The binder covers a largely helical patch of ATP synthase subunit delta from an Oscillospiraceae bacterium, where aliphatic and aromatic side chains lie among glutamates and arginines. It is a 66-residue minibinder that meets this surface with its third helix.

Target sequence: MAMTDISREYGTALFMLACEENAKKEYGEALSLISEVFAGQPEYALMLASPSISLKDRLSAITEAFGGRVPENVLSYVQLMCEKGRINYFAESAEVYKELLDASERRYVANITSATELTAEEKEKLISKLSDRYGGSVVGEYTVDPALIGGVIVEINGKIMDGSVRSRLQGIKEVMSL

Starting binder: MESREERIERILEEAKRLAEEGKDDEAIRILRPLIREAYENGLGSLYFKLMTMLVAVIIQKWVRSR

Backbone model:
């Protein structure tokens, strides 16, 4: 499904606000519920988009339906979309929000030990490969240990991948193709 | 004599009371036939009011289930 620039703009803006308030999941649940309500009551969504009902009455109805039941910024979000005549983009904007939430929750910390300090390029390549392997965002925590002699040890998601020269010389091998 | 619109508004107030008492399914059960009646009789303003209340009750039911 193609996402419009409007839907991406709105969904991204709300996601950033939710992050600032540490409420990403709460806002996401509210958006999902509102999407389900509009899908189950499509004539109501059409009425909120209809110029034949005054904006004042539509905004008042949104307050009556959602007020005190969803986060205040989510209420304001629905009202803003109504004011701008963009209620028809609400469901798509909620999909954008969900994509951003899903991506943000796929975050891993990699504890990376190397014999010498890794260059910025080497760090970038390593993080890129780990992100591809684990399907998410990876943040590295780097330690230098000259006793490795060469190569790297990576601990991520409870798994240790020991690609060091020291390990191969000691007859203990966990080969990592990095 | 109570008009159709007056009866619908009276029953809407009863649905609001039921929802305030936490009887969400009963409120929904009362609202759905009124919504159909308002639609079939071209009562656009009441139809919008009733749909707003239905949405409010559905959302409140979800909030209570958290």
């Amino acid at each position: 499904m193609a996402m419009t620039d409007i839907s991406r703009e709105y969904g991204t803006a709300l996601f950033m606000l939710a992050c600032e308030e540490n409420a990403k999941k709460e806002y996401g649940e509210a958006l999902s519920l509102i999407s389900e309500v509009f899908a189950g009551q499509p004539e109501y969504a059409l009425m909120l988009a209809s110029p034949s009902i005054s904006l004042k009455d539509r905004l008042s109805a949104i307050t009556e339906a959602f007020g005190g039941r969803v986060p205040e910024n989510v209420l304001s979000y629905v009202q803003l979309m109504c004011e701008k005549g963009r209620i028809n983009y609400f469901a798509e904007s909620a999909e954008v929000y969900k994509e951003l939430l899903d991506a943000s929750e796929r975050r891993y910390v990699a504890n990376i030990t190397s014999a010498t300090e890794l260059t910025a390029e080497e760090k970038e390549k390593l993080i890129s490969k780990l992100s591809d392997r684990y399907g998410g965002s990876v943040v590295g925590e780097y330690t230098v240990d000259p006793a490795l002699i060469g190569g790297v040890i990576v601990e991520i998601n409870g798994k240790i991948m020991d690609g060091s020269v020291r390990s191969r010389l000691q007859g203990i091998k966990e080969v990592m193709s990095l | 004599m109570e008009s159709r619109e007056e009866r619908i508004e009276r029953i809407l107030e009863e649905a609001k009371r039921l929802a305030e008492e936490g009887k969400d399914d009963e409120a929904i059960r009362i609202l759905r036939p009124l919504i159909r009646e308002a639609y079939e009789n071209g009562l656009g303003s009441l139809y919008f009011k009733l749909m707003t209340m239905l949405v409010a009750v559905i959302i409140q039911k979800w909030v209570r289930s958290r």

All structures and effects on binding described here come from computation, not experiment.

## Trial 1: Q60R

The binder's Gln60 hydrogen-bonds to the target's Arg69 and rests against it. Swapping it for arginine is predicted to be severely damaging. Arg60 still touches Arg69, but the hydrogen bond is gone and two positive charges now sit close together, so repulsion is a likely cause.

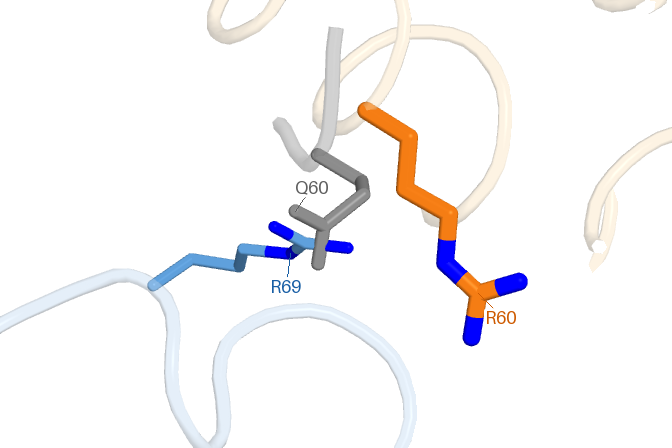
Q60R beside target Arg69, with the old side chain in gray, the new one in orange and the target in blue. Throughout, dashed lines are the polar contacts of just the one model drawn; the discussion ignores those that don't recur across predictions.

## Trial 2: Q60D

Aspartate now replaces the same glutamine, opposite target Arg69. The result is inferior by the score. Asp60 forms a salt bridge with that arginine, but the original hydrogen bond disappears and binder Val63 loses its contact. An ion pair may not repay the cost of desolvating a shorter, charged side chain.

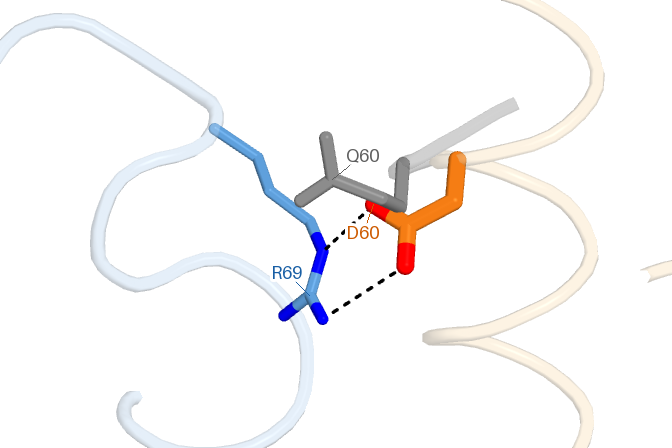
Q60D next to the target's Arg69.

## Trial 3: I35A, Y39F and T52I

Ile35 and Tyr39, in the binder's second helix, have no steady target contact, while its Thr52 hydrogen-bonds to target Tyr44 and touches Ala61 and Glu64. Together, the mutations are predicted to be highly damaging. The binder can no longer be placed reliably on the target. Losing the threonine hydroxyl is a plausible cause, but so is a disturbed second helix, and the trial cannot separate them.

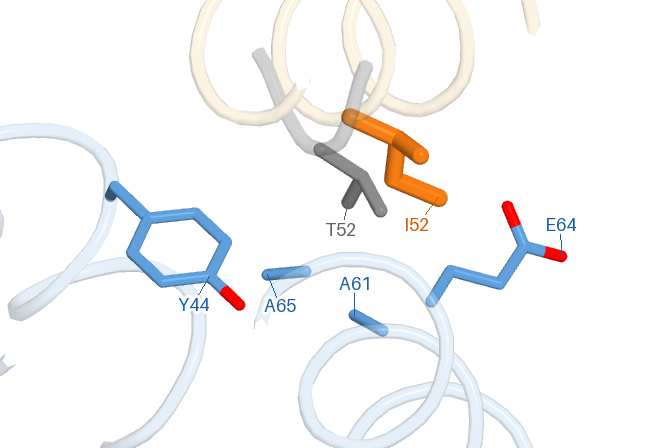
T52I among target Tyr44, Ala61, Glu64 and Ala65.

## Trial 4: R66K

Arg66, the binder's last residue, has no consistent partner on the target at this stage. Lysine is predicted to be tolerated, with essentially no change. It only grazes target Glu29, and keeping the charge at a loose end probably alters little. The working design retains arginine.

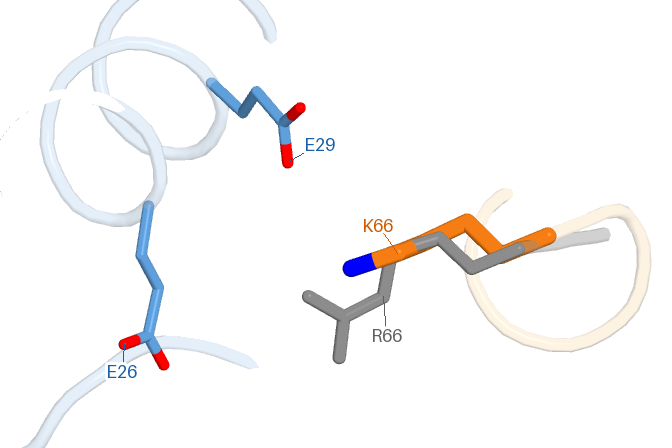
R66K with target Glu26 and Glu29.

## Trial 5: A56E

The binder's Ala56 lies against the target's Ala65. Glutamate here is far inferior by the score, and no dependable model of the complex emerges. A spot where two alanines meet probably lacks room for a long, charged side chain, and nearby target Glu64 may repel it.

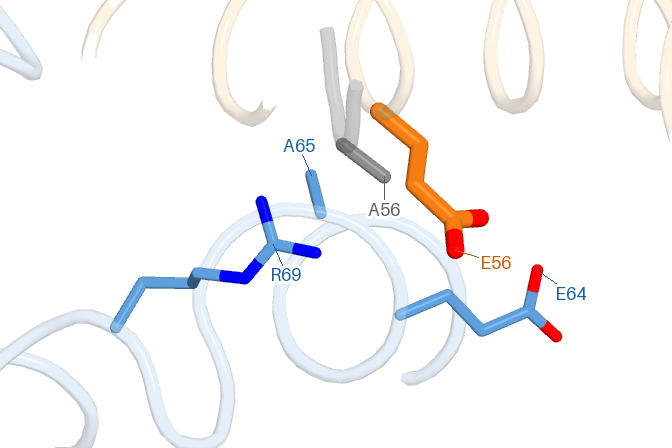
A56E with the target's Glu64, Ala65 and Arg69.

## Trial 6: V63A

This mutation trims binder Val63, which leans on target Arg69. It is predicted to be damaging. Ala63 makes no lasting contact, and binder Trp62 loses touch with target Glu29, suggesting that this end of the helix needs some nonpolar bulk to stay seated.

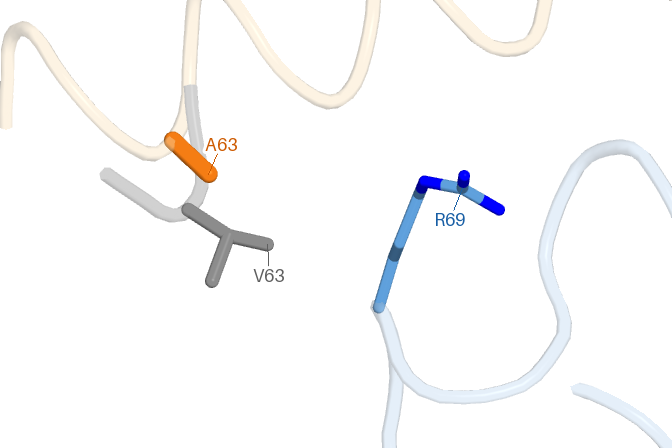
V63A near target Arg69.

## Trial 7: R32N

Arg32, in the binder's second helix, just brushes target Gln41. The asparagine variant is superior by the score and becomes the working design. Asn32 has no steady target contact, although binder Met51 now reaches Gln41. Removing the long arginine may let the surfaces settle together, but the contacts offer only a thin explanation.

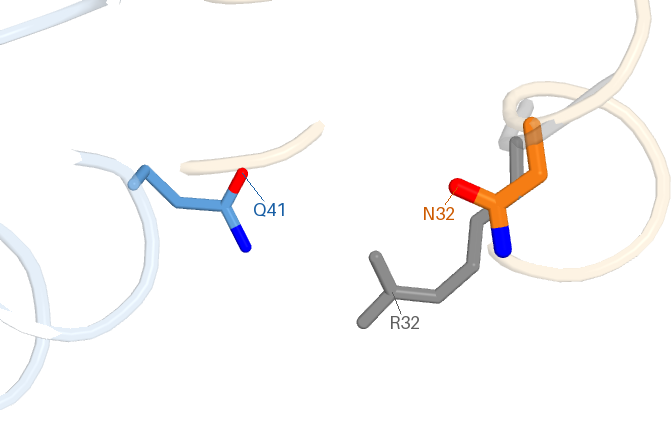
R32N and the target's Gln41.

## Trial 8: F48N

Binder Phe48 nestles among the target's Tyr44, Met47, Leu48, Ile53, Arg58 and Ala61. Replacing it with asparagine is predicted to be very damaging. Asn48 reaches only Met47, and the hydrogen bond from binder Thr52 to target Tyr44 is lost too. The ring appears to be an anchor, filling a mostly hydrophobic pocket that a small amide cannot.

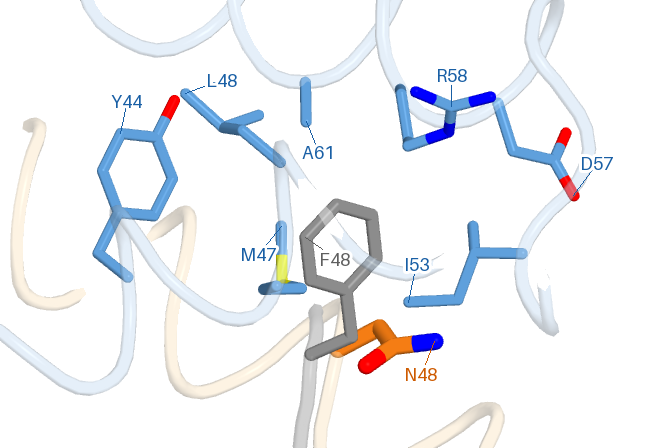
F48N amid target Tyr44, Met47, Leu48, Ile53, Asp57, Arg58 and Ala61.

## Trial 9: Q60D with Asn32 in place

In the working design, Gln60 still hydrogen-bonds to target Arg69. Aspartate is again inferior by the score. The salt bridge forms as before, and this time binder Ala56 parts from target Ala65. Considering arginine and aspartate together, glutamine's reach and neutral amide seem to suit this site better than either charged side chain.

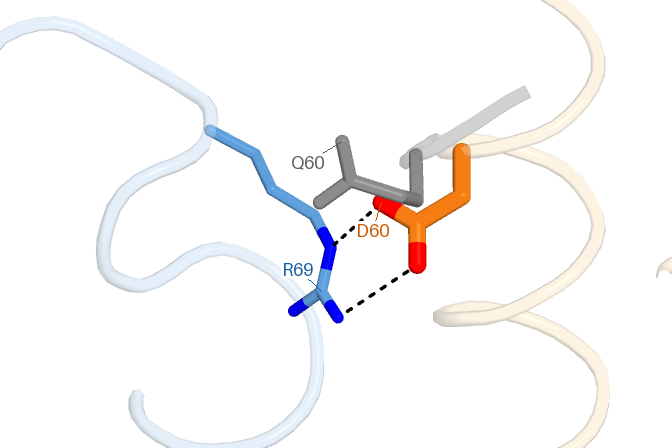
Q60D alongside target Arg69.

## Trial 10: I59W

The binder's Ile59 sits against target Leu33, Phe66 and Arg69. By the score, tryptophan is greatly inferior. It keeps those partners and adds target Ile34, Val37 and Val70, while binder Val55 loses target Ala65. The bulky indole may wedge the helix out of position, so touching more residues need not mean fitting better.

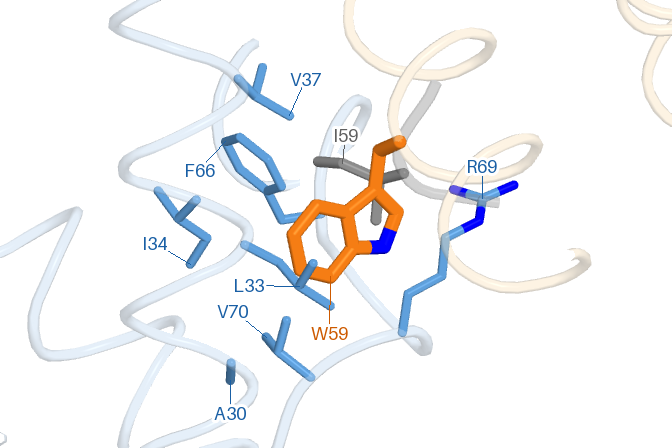
I59W with target Ala30, Leu33, Ile34, Val37, Phe66, Arg69 and Val70.

## Trial 11: M51W

Binder Met51 lies across the target's Gln41, Tyr44 and Met47. Tryptophan in its place is predicted to be strongly damaging. Trp51 retains all these neighbors and adds target Glu43, so the contacts do not explain the drop. Possibly a flexible methionine follows this surface better than a rigid ring.

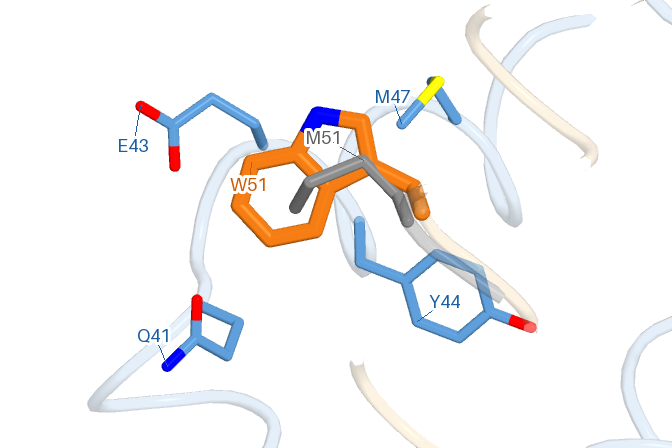
M51W against target Gln41, Glu43, Tyr44 and Met47.

## Trial 12: W62L

Trp62, near the end of the binder's third helix, touches target Leu33. Leucine is predicted to be advantageous, and it joins Asn32 in the working design. Leu62 contacts target Leu33 and Glu36. Meanwhile binder Val55 and Ile58 gain target Gln41, and binder Ile59 gains target Val37. The smaller side chain may let the helix lie closer, though those same gains also appear in inferior variants.

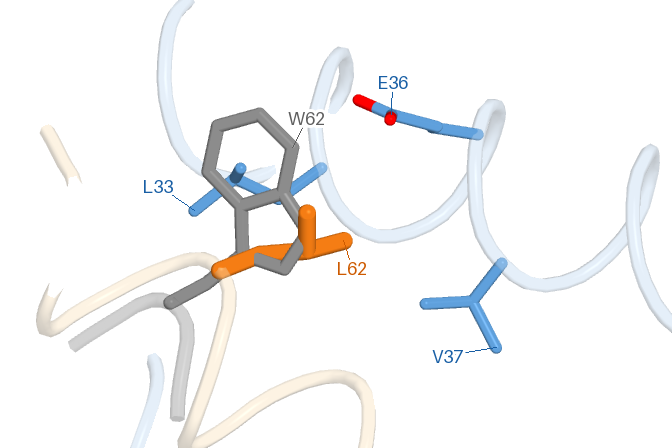
W62L beside target Leu33, Glu36 and Val37.

## Trial 13: V63L

Binder Val63 now only skims target Leu33 and Arg69. Lengthening it to leucine leaves the design about level by the score, so valine stays. Leu63 makes fuller contact with both residues. Given the earlier alanine result, valine may already supply as much bulk as is useful.

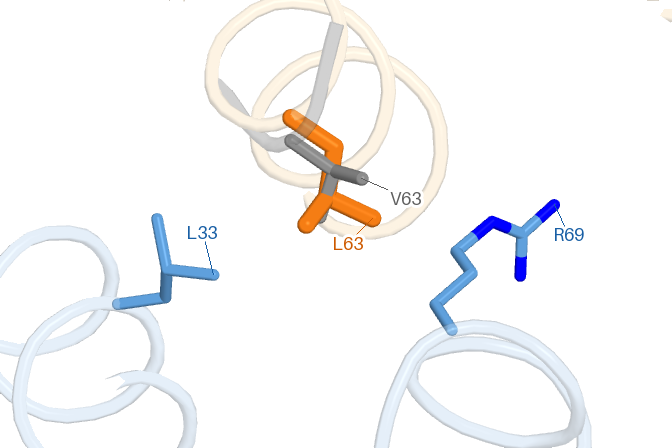
V63L with the target's Leu33 and Arg69.

## Trial 14: A19G, I59F and R66Q

Ala19, in the binder's first helix, has no regular target contact. Binder Ile59 touches target Leu33, Ile34, Val37, Phe66 and Arg69, while binder Arg66 now forms a salt bridge with target Glu29 and rests on Leu33. The combination is predicted to be advantageous, and all three mutations enter the working design.

Phe59 keeps isoleucine's partners and adds target Val70. Gln66 gives up the salt bridge but stays on Leu33, and Gly19 remains without a steady partner. A phenyl ring may fill the hydrophobic patch without tryptophan's excess bulk, but no mutation here is tested alone, so none can take the credit.

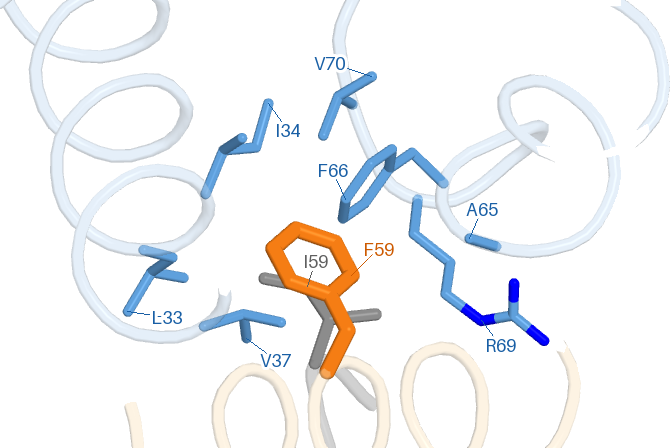
I59F among target Leu33, Ile34, Val37, Ala65, Phe66, Arg69 and Val70.

## Trial 15: I58V

The binder's Ile58 contacts target Gln41. Shortening it to valine is predicted to be tolerated but brings no gain, and isoleucine is kept. Val58 makes only glancing contact with target Val37, which suggests that the lost Gln41 contact contributes little.

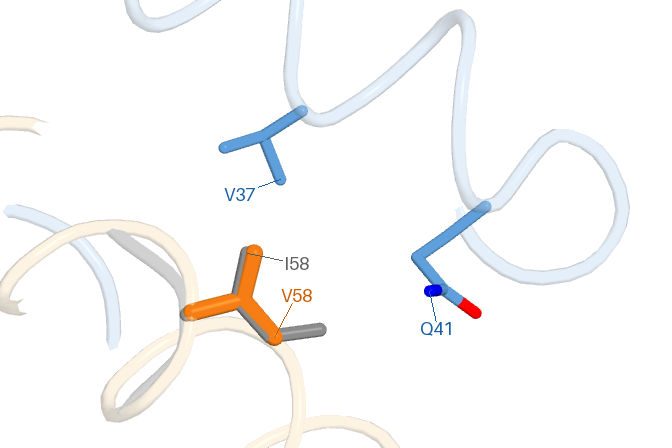
I58V near target Val37 and Gln41.

## The final design

The best design carries A19G, R32N, I59F, W62L and R66Q. It is far superior to the starting binder by the score, and its interface is modelled with confidence.

Final sequence: MESREERIERILEEAKRLGEEGKDDEAIRILNPLIREAYENGLGSLYFKLMTMLVAVIFQKLVRSQ

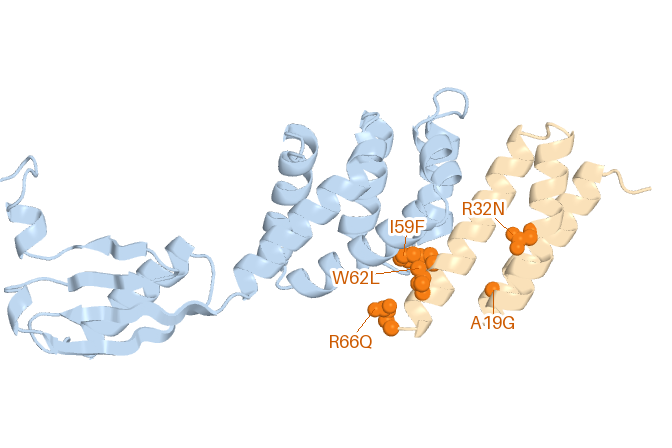
The final complex, with the target in pale blue, the binder in pale orange and the side chains that differ from the start as orange spheres.

## What this target wants

The predictions favor a helix with a mostly hydrophobic face. Binder Phe48 fills the pocket around target Tyr44, Leu48 and Ile53, with flexible Met51 and compact Val55 continuing the binder's nonpolar stripe. Binder position 59, facing target Leu33, Val37 and Phe66, accepts isoleucine or phenylalanine. Further along the binder, leucine is preferred to tryptophan at 62, and valine or leucine to alanine at 63.

The favored designs keep binder Ala56 small and preserve the hydrogen bonds from binder Gln60 to target Arg69 and from binder Thr52 to target Tyr44, although Thr52 is never mutated alone. At the binder's margins, asparagine is preferred to arginine at 32, and positions 58 and 66 tolerate conservative swaps.

On the binder, the predictions argue against a small polar residue at 48, tryptophan at 51 or 59, glutamate at 56, and arginine or aspartate at 60, even when the change offers extra contacts or a salt bridge.